# Shaping a minibinder for a DUF3888 protein

A phenylalanine on a loop is the landmark of this binding site, with several binder side chains gathered around its ring. It belongs to the target, a DUF3888 domain-containing protein from Paenibacillus lycopersici, possibly represented here by a single domain. Everything said about structures and binding comes from computed predictions, with nothing measured.

Target sequence: MLLLLLLPHMEHELAKGYADVLKSPPMLYPYYVDVVNTERLNGFRGFSLRIVLDAVPTVGPHIAVGEDKFTFDISPIADVKLVRYEHVKGPDPSSFPPNYKDLLK

Starting binder, 73 residues: SMEQHLNLLGLHLSAGMSAGLKAGKTKEQVVREQERYLRRFMARSPDPEEVREFFEDFLIVFFEEYDKKRAAQ

The two are predicted to dock like this:
């Protein structure tokens, strides 16, 4: 349920972040998304939450193209605000299988 | 930790109840569905009473915020 809420926001950012290096937007599989941290905002009874996610986006048959971190603030009624997007690394063309290097620009 | 455990519960409730209401379910329906999930969550918890109190407090805040948003539309 939570990843269904966040995936559209994450994929939107990844499409922008990889536009100059990939011929097509990368995809996120749930297996490649980790929750790194959660923090409750506004104390004891706020119920708003900050979540930090680490993602490994892919192209083609699950070829990892990088690592990206997301920070979202999520209200009790599931209003989502992107607080921070951080591209950590990739893609590394030399790590691509030879028959999939044409997915790079 | 119990705090991380409750944080994840809160996120599940936020997403699930919001999606249910958007899909046209009643307030009673979304609460009933989350109570089913809560029962399973409590069975895995070292402190089921704290989980239940969290849920009840969450419902108050959720519906206050939901009703505010609807009134502003």
């Amino acid at each position: 349920m939570l990843l269904l809420l966040l995936l559209p926001h994450m994929e939107h950012e990844l499409a922008k972040g990889y536009a100059d290096v990939l011929k097509s937007p990368p995809m996120l599989y749930p297996y490649y998304v980790d929750v790194v941290n959660t923090e409750r905002l506004n104390g004891f009874r706020g119920f708003s939450l900050r979540i930090v996610l680490d993602a490994v986006p892919t192209v083609g048959p699950h070829i990892a193209v990088g690592e990206d971190k997301f920070t979202f603030d999520i209200s009790p009624i599931a209003d989502v605000k992107l607080v921070r997007y951080e591209h950590v690394k990739g893609p590394d063309p030399s790590s691509f299988p030879p028959n999939y290097k044409d997915l790079l620009k | 930790s119990m705090e991380q455990h409750l944080n994840l519960l809160g996120l599940h409730l936020s997403a699930g109840m919001s999606a249910g209401l958007k899909a046209g379910k009643t307030k009673e329906q979304v609460v009933r569905e989350q109570e089913r999930y809560l029962r399973r969550f409590m069975a895995r918890s070292p402190d089921p009473e704290e989980v239940r109190e969290f849920f009840e407090d969450f419902l108050i805040v959720f519906f206050e915020e939901y009703d505010k948003k609807r009134a502003a539309q």

That phenylalanine is the target's F47. The binder's helix 3 covers it and a second target loop bearing P76 and I77, while helix 1 runs from the target's T38 past L49 and I74 to M1 and L5. Each mutant is built on and compared with the reference, the best design so far. Edits always name binder residues.

## L8M/S14A

L8 only grazes the target's T38, and S14 hydrogen-bonds to the backbone of its P76. What happens with methionine and alanine in their places?

The modelled interaction gets stronger, and this mutant becomes the reference. M8 reaches the target's V35 and A14 rests against P76, while the binder's L11 adds contact with I51 and its F58 with P76. A closer nonpolar fit may outweigh the lost hydrogen bond, though neither edit can be credited alone.

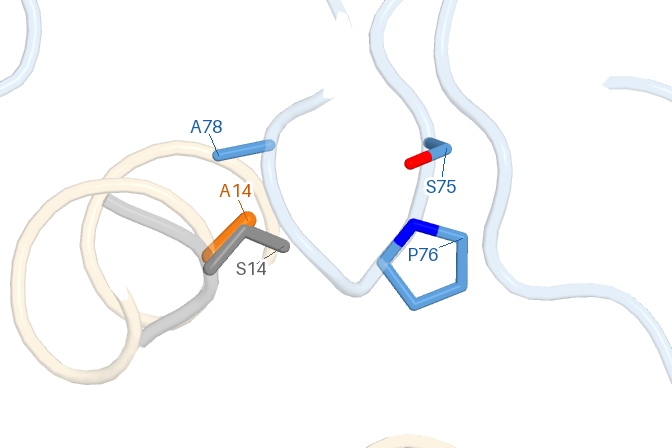
S14A beside the target's S75, P76 and A78, with the old side chain gray, the new one orange and target residues blue. These views use one predicted model apiece and draw its polar contacts as dashes; the text counts only contacts that most of the models share.

## N7W/D57Y

N7 hydrogen-bonds to the target's T38 and touches L49, while D57 lies against F47. How do two large aromatics fare here?

They are predicted to diminish binding sharply. The pose shifts: W7 meets F47 and L49, Y57 stays on F47, and the binder's Q4 loses its backbone hydrogen bond to T38. Tryptophan may be too bulky to keep this end of helix 1 seated.

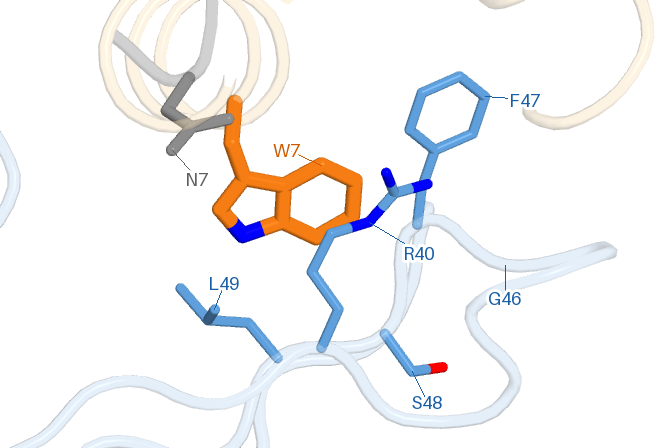
N7W near the target's R40, F47 and L49, with the old binder laid onto the new pose.

## N7D/F62I

Aspartate matches the shape of N7, a partner of the target's T38, and isoleucine is smaller than F62, which covers P76 and I77. What does this pair do?

The calculation strongly disfavors it. D7 keeps a hydrogen bond to T38 and forms a salt bridge with the target's R40, but the binder's Q4 lets go of T38, and I62 misses I77. The new charge pair apparently cannot make up for those losses.

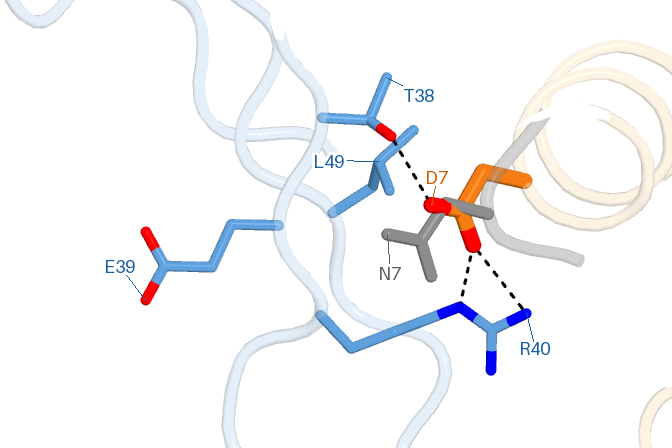
N7D with the target's T38, E39, R40 and L49.

## L11V/A15E

L11 sits among the target's L2, L49, I51 and I74, and A15 faces its M1 and L5. What follows from shortening one and charging the other?

This mutant is far less likely to bind, by the model. V11 keeps L2 and I74 but falls short of L49 and I51, and E15 puts a carboxylate beside M1 and L5. An underfilled hydrophobic patch and a charge in greasy surroundings are both plausible costs.

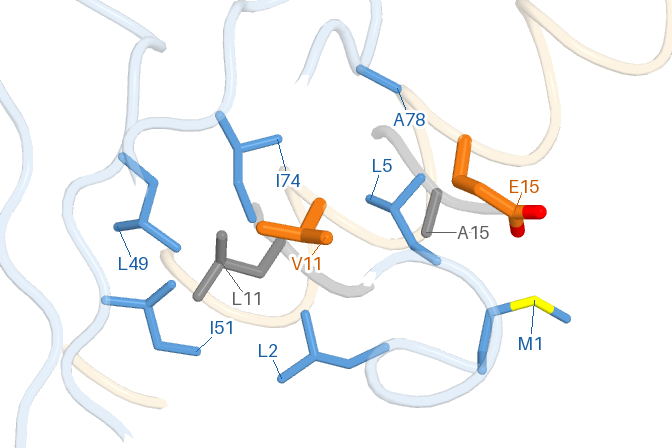
L11V/A15E among the target's M1, L2, L5, L49, I51 and I74.

## F54Y/F62V

F54 leans on the target's F47, and F62 on P76 and I77. Does it matter if the first gains a hydroxyl and the second shrinks to valine?

The score is essentially unchanged, and the reference stays. Y54 and V62 keep the same partners. Position 62 seems not to need a ring, which casts some suspicion on N7D in the N7D/F62I mutant, although valine and isoleucine need not behave alike.

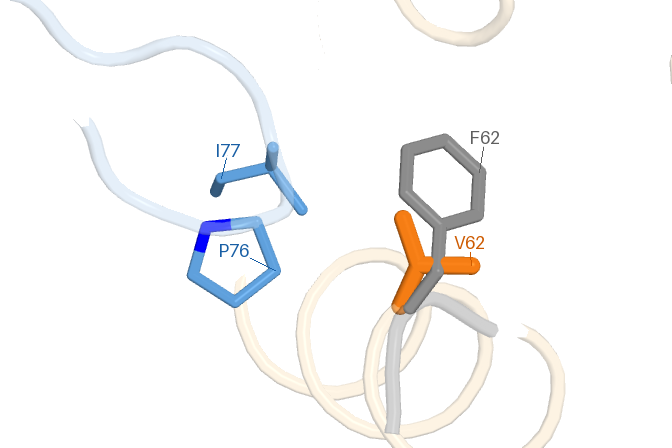
F62V against the target's P76 and I77.

## N7F/F58Y

Phenylalanine removes the amide that N7 offers the target's T38, while tyrosine adds a hydroxyl to F58, which touches F47 and P76. Where does the balance fall?

The modelled interaction gets weaker. F7 spreads over the target's T38, E39, R40, L49 and I51, and Y58 hydrogen-bonds to the P76 backbone. Yet the binder's positions 4 and 7 both lose their hydrogen bonds to T38, which broader contact may not replace.

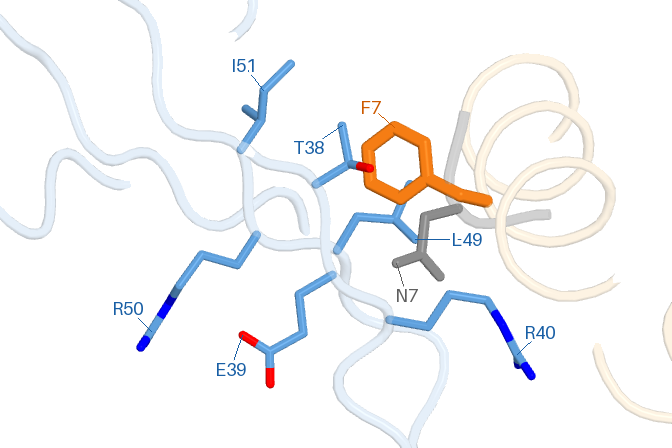
N7F with the target's T38, E39, R40, L49 and I51.

## G10L/G16A

G10 and G16 hardly reach the target's L49 and M1, respectively. What comes of giving them side chains?

Predicted binding stays about level, so neither edit is kept. L10 meets the target's R40, F47 and L49, and A16 meets M1. However, the binder's L11 loses I51 and its A14 loses P76, so gains and losses may cancel.

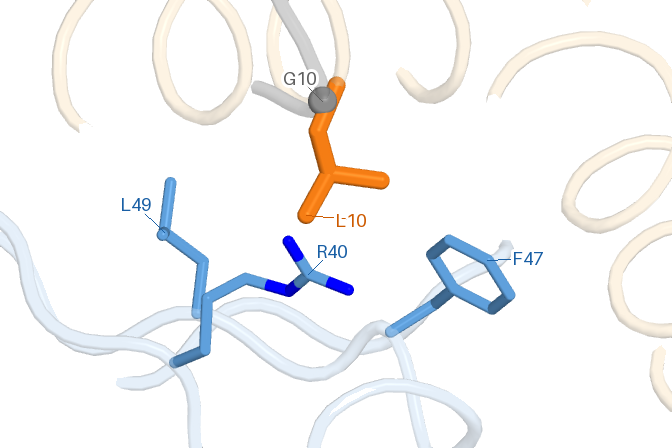
G10L beside the target's R40, F47 and L49.

## A19I/K69I

A19 touches the target's M1, while K69 lies along I77 and forms a salt bridge with D79. How does isoleucine serve at both positions?

The mutant is inferior by the score. I19 and I69 still touch M1 and I77, but the salt bridge is gone and the binder's E65 slips off I77. Lysine probably suits this spot because it offers both a hydrocarbon stem and a positive tip.

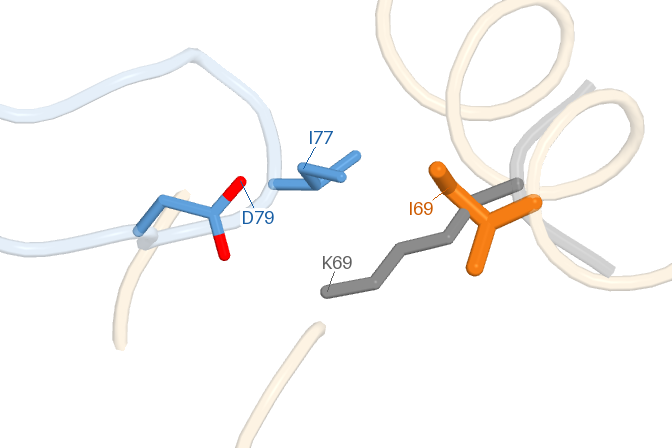
K69I next to the target's I77 and D79.

## L11H/F54I

L11 fills the patch formed by the target's L2, L49, I51 and I74, and F54 adjoins F47. What if they become histidine and isoleucine?

The modelled interaction gets much weaker, and the pose moves. H11 hydrogen-bonds to the backbones of F47 and I74 but abandons L2 and I51, while I54 touches the target's F44 and F47. As with valine, position 11 no longer spans the patch, suggesting that leucine's shape matters.

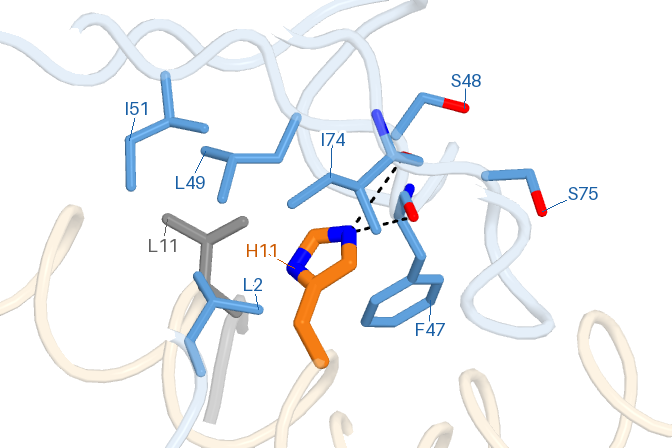
L11H amid the target's L2, F47, L49, I51 and I74.

## Q4S/N7S

Q4 hydrogen-bonds to the target's N37 and T38, and N7 to T38 as well. How does serine, shorter but still polar, do at both sites?

The swap is predicted to diminish binding. S7 still hydrogen-bonds to T38 but leaves L49, S4 scarcely reaches T38, and the binder's M8 loses V35. Polarity alone seems insufficient without the reach of the amides.

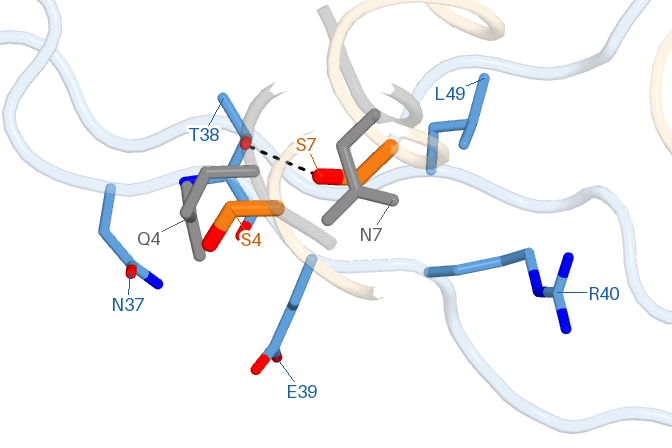
Q4S/N7S facing the target's N37, T38, E39, R40 and L49.

## Q34S/E65L

Q34, on helix 2, has no lasting contact with the target, and E65 touches its I77. What do serine and leucine bring?

The calculation favors this mutant, which takes over as the reference. S34 remains away from the target, while L65 contacts F44, P76 and I77. The binder's V61 now touches the target's R45, and its E64 forms a salt bridge there. Leucine plausibly suits these nonpolar loop residues, though an indirect effect of S34 is possible.

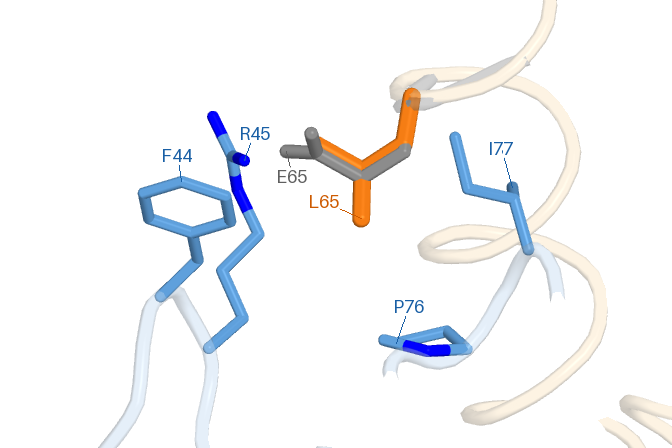
E65L with the target's F44, R45, P76 and I77.

## Y37I/L65E

Y37 just brushes the target's M1, and L65 touches F44, P76 and I77. What happens when the first becomes isoleucine and the second returns to glutamate?

The model sees little difference, and the reference stands. I37 makes no steady contact, E65 keeps only I77, and the binder's V61 loses R45. The contacts do not explain the tie, which cautions against crediting L65 alone for the preceding gain.

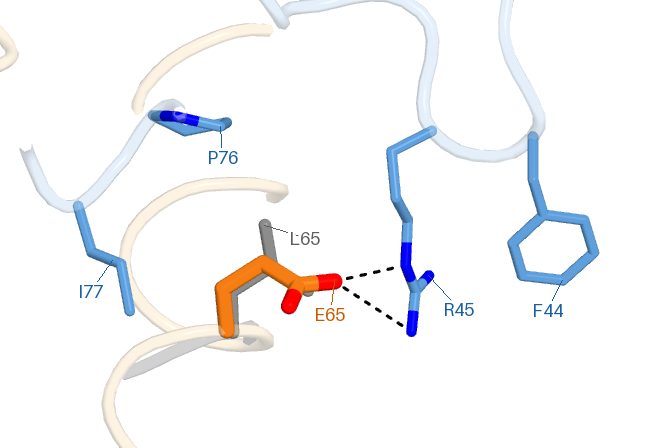
L65E near the target's F44, R45, P76 and I77.

## A14M/F54G

A14 rests on the target's P76, and F54 now touches both R40 and F47. How does enlarging one while stripping the other play out?

The result is far inferior by the score. M14 extends to the target's F47, L49 and S75 as well as P76, but G54 hardly contacts F47. Glycine removes an aromatic partner and may loosen helix 3, while methionine may crowd the interface.

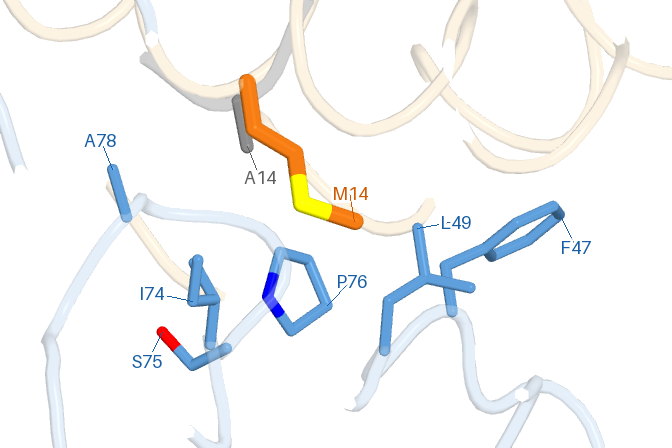
A14M among the target's F47, L49, I74, S75 and P76.

## A15T/G16R

A15 nestles against the target's M1, L2 and L5, and G16 skims M1. What is the effect of threonine and arginine?

By the model, binding becomes less likely. T15 makes only glancing contact with the target's L5 and A78, R16 finds no steady partner, and the binder's L11 loses I51. A branched, polar residue may fit this nonpolar corner less snugly than alanine.

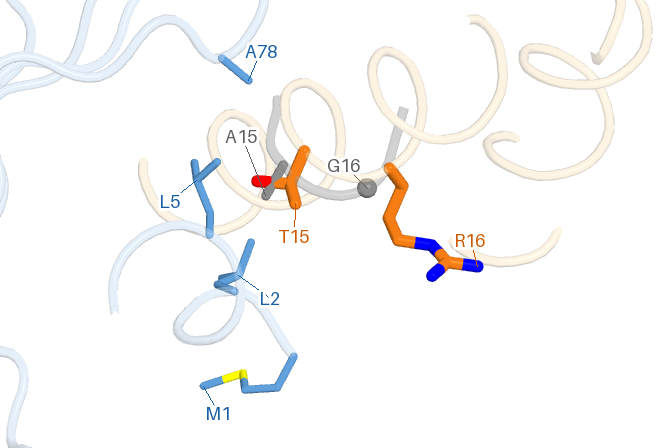
A15T/G16R beside the target's M1, L2, L5 and A78.

## A14L/A15M

A14 touches the target's P76, and A15 its M1, L2 and L5. How do larger hydrophobic side chains compare?

They are heavily disfavored by the calculation. L14 adds the target's L49 and I74, and M15 trades M1 and L2 for I74 and V80. On helix 3, D57 loses F47, F58 loses P76 and L65 loses I77. Extra bulk on helix 1 may prop the neighboring helix away from the target.

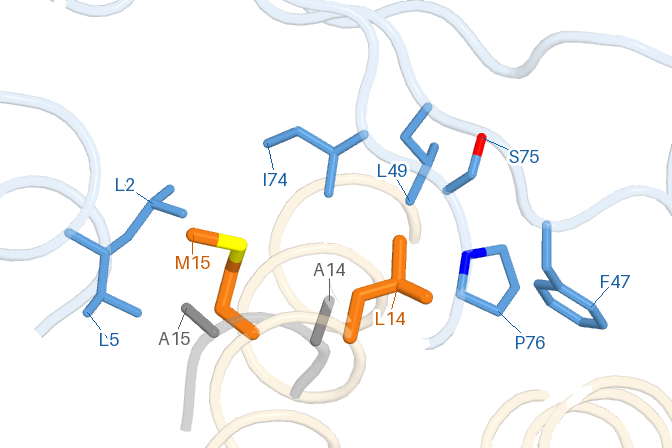
A14L/A15M with the target's L2, L5, F47, L49, I74 and P76.

## N7Y/K69N

N7 hydrogen-bonds to the target's T38, and K69 pairs with its D79. What results from tyrosine and asparagine here?

Predicted binding falls steeply. The model cannot place this binder reliably, so no new contacts can be read. Disturbing polar links at opposite ends of the interface is one possible cause.

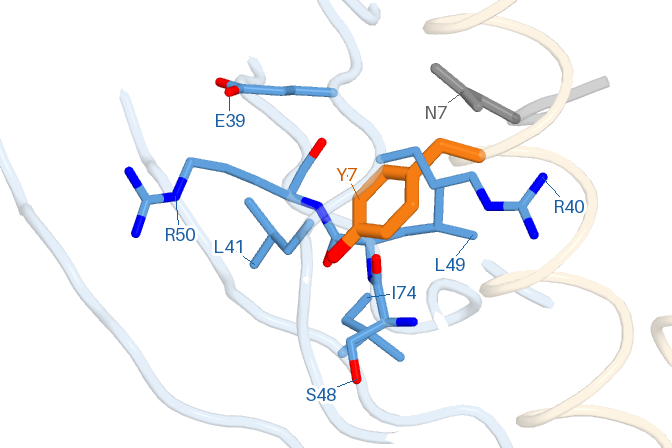
N7Y near the target's E39, R40 and L49, with the mutant laid onto the earlier design's pose.

## What this target wants from a binder

The best design carries L8M/S14A/Q34S/E65L. It is far superior to the start by the score, and its interface is predicted with confidence.

Final sequence: SMEQHLNMLGLHLAAGMSAGLKAGKTKEQVVRESERYLRRFMARSPDPEEVREFFEDFLIVFFELYDKKRAAQ

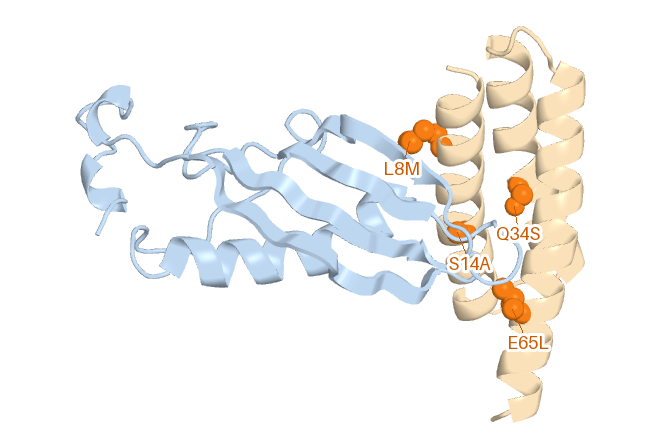
The whole final complex, with the target pale blue, the binder pale orange and side chains that differ from the start as orange spheres.

Because edits came in pairs, lessons about single positions remain inferences. On helix 1, the predictions favor the amides Q4 and N7 at the target's T38, methionine at 8 toward V35, and leucine at 11 spanning L2, L49, I51 and I74. They also favor alanine at 14 and 15, where the helix lies close to the target.

On helix 3, they favor aromatics at 54 and 58 around the target's F47, and nonpolar residues at 61 and 62 against its loops, with valine tolerated at 62. Leucine fits at 65, though its own contribution is uncertain. E64 and K69 supply charges opposite the target's R45 and D79.

The predictions argue against replacing N7 or L11, enlarging 14 or 15, putting glycine at 54, or giving up the charge at 69. New contacts seem to help only when the existing ones stay seated.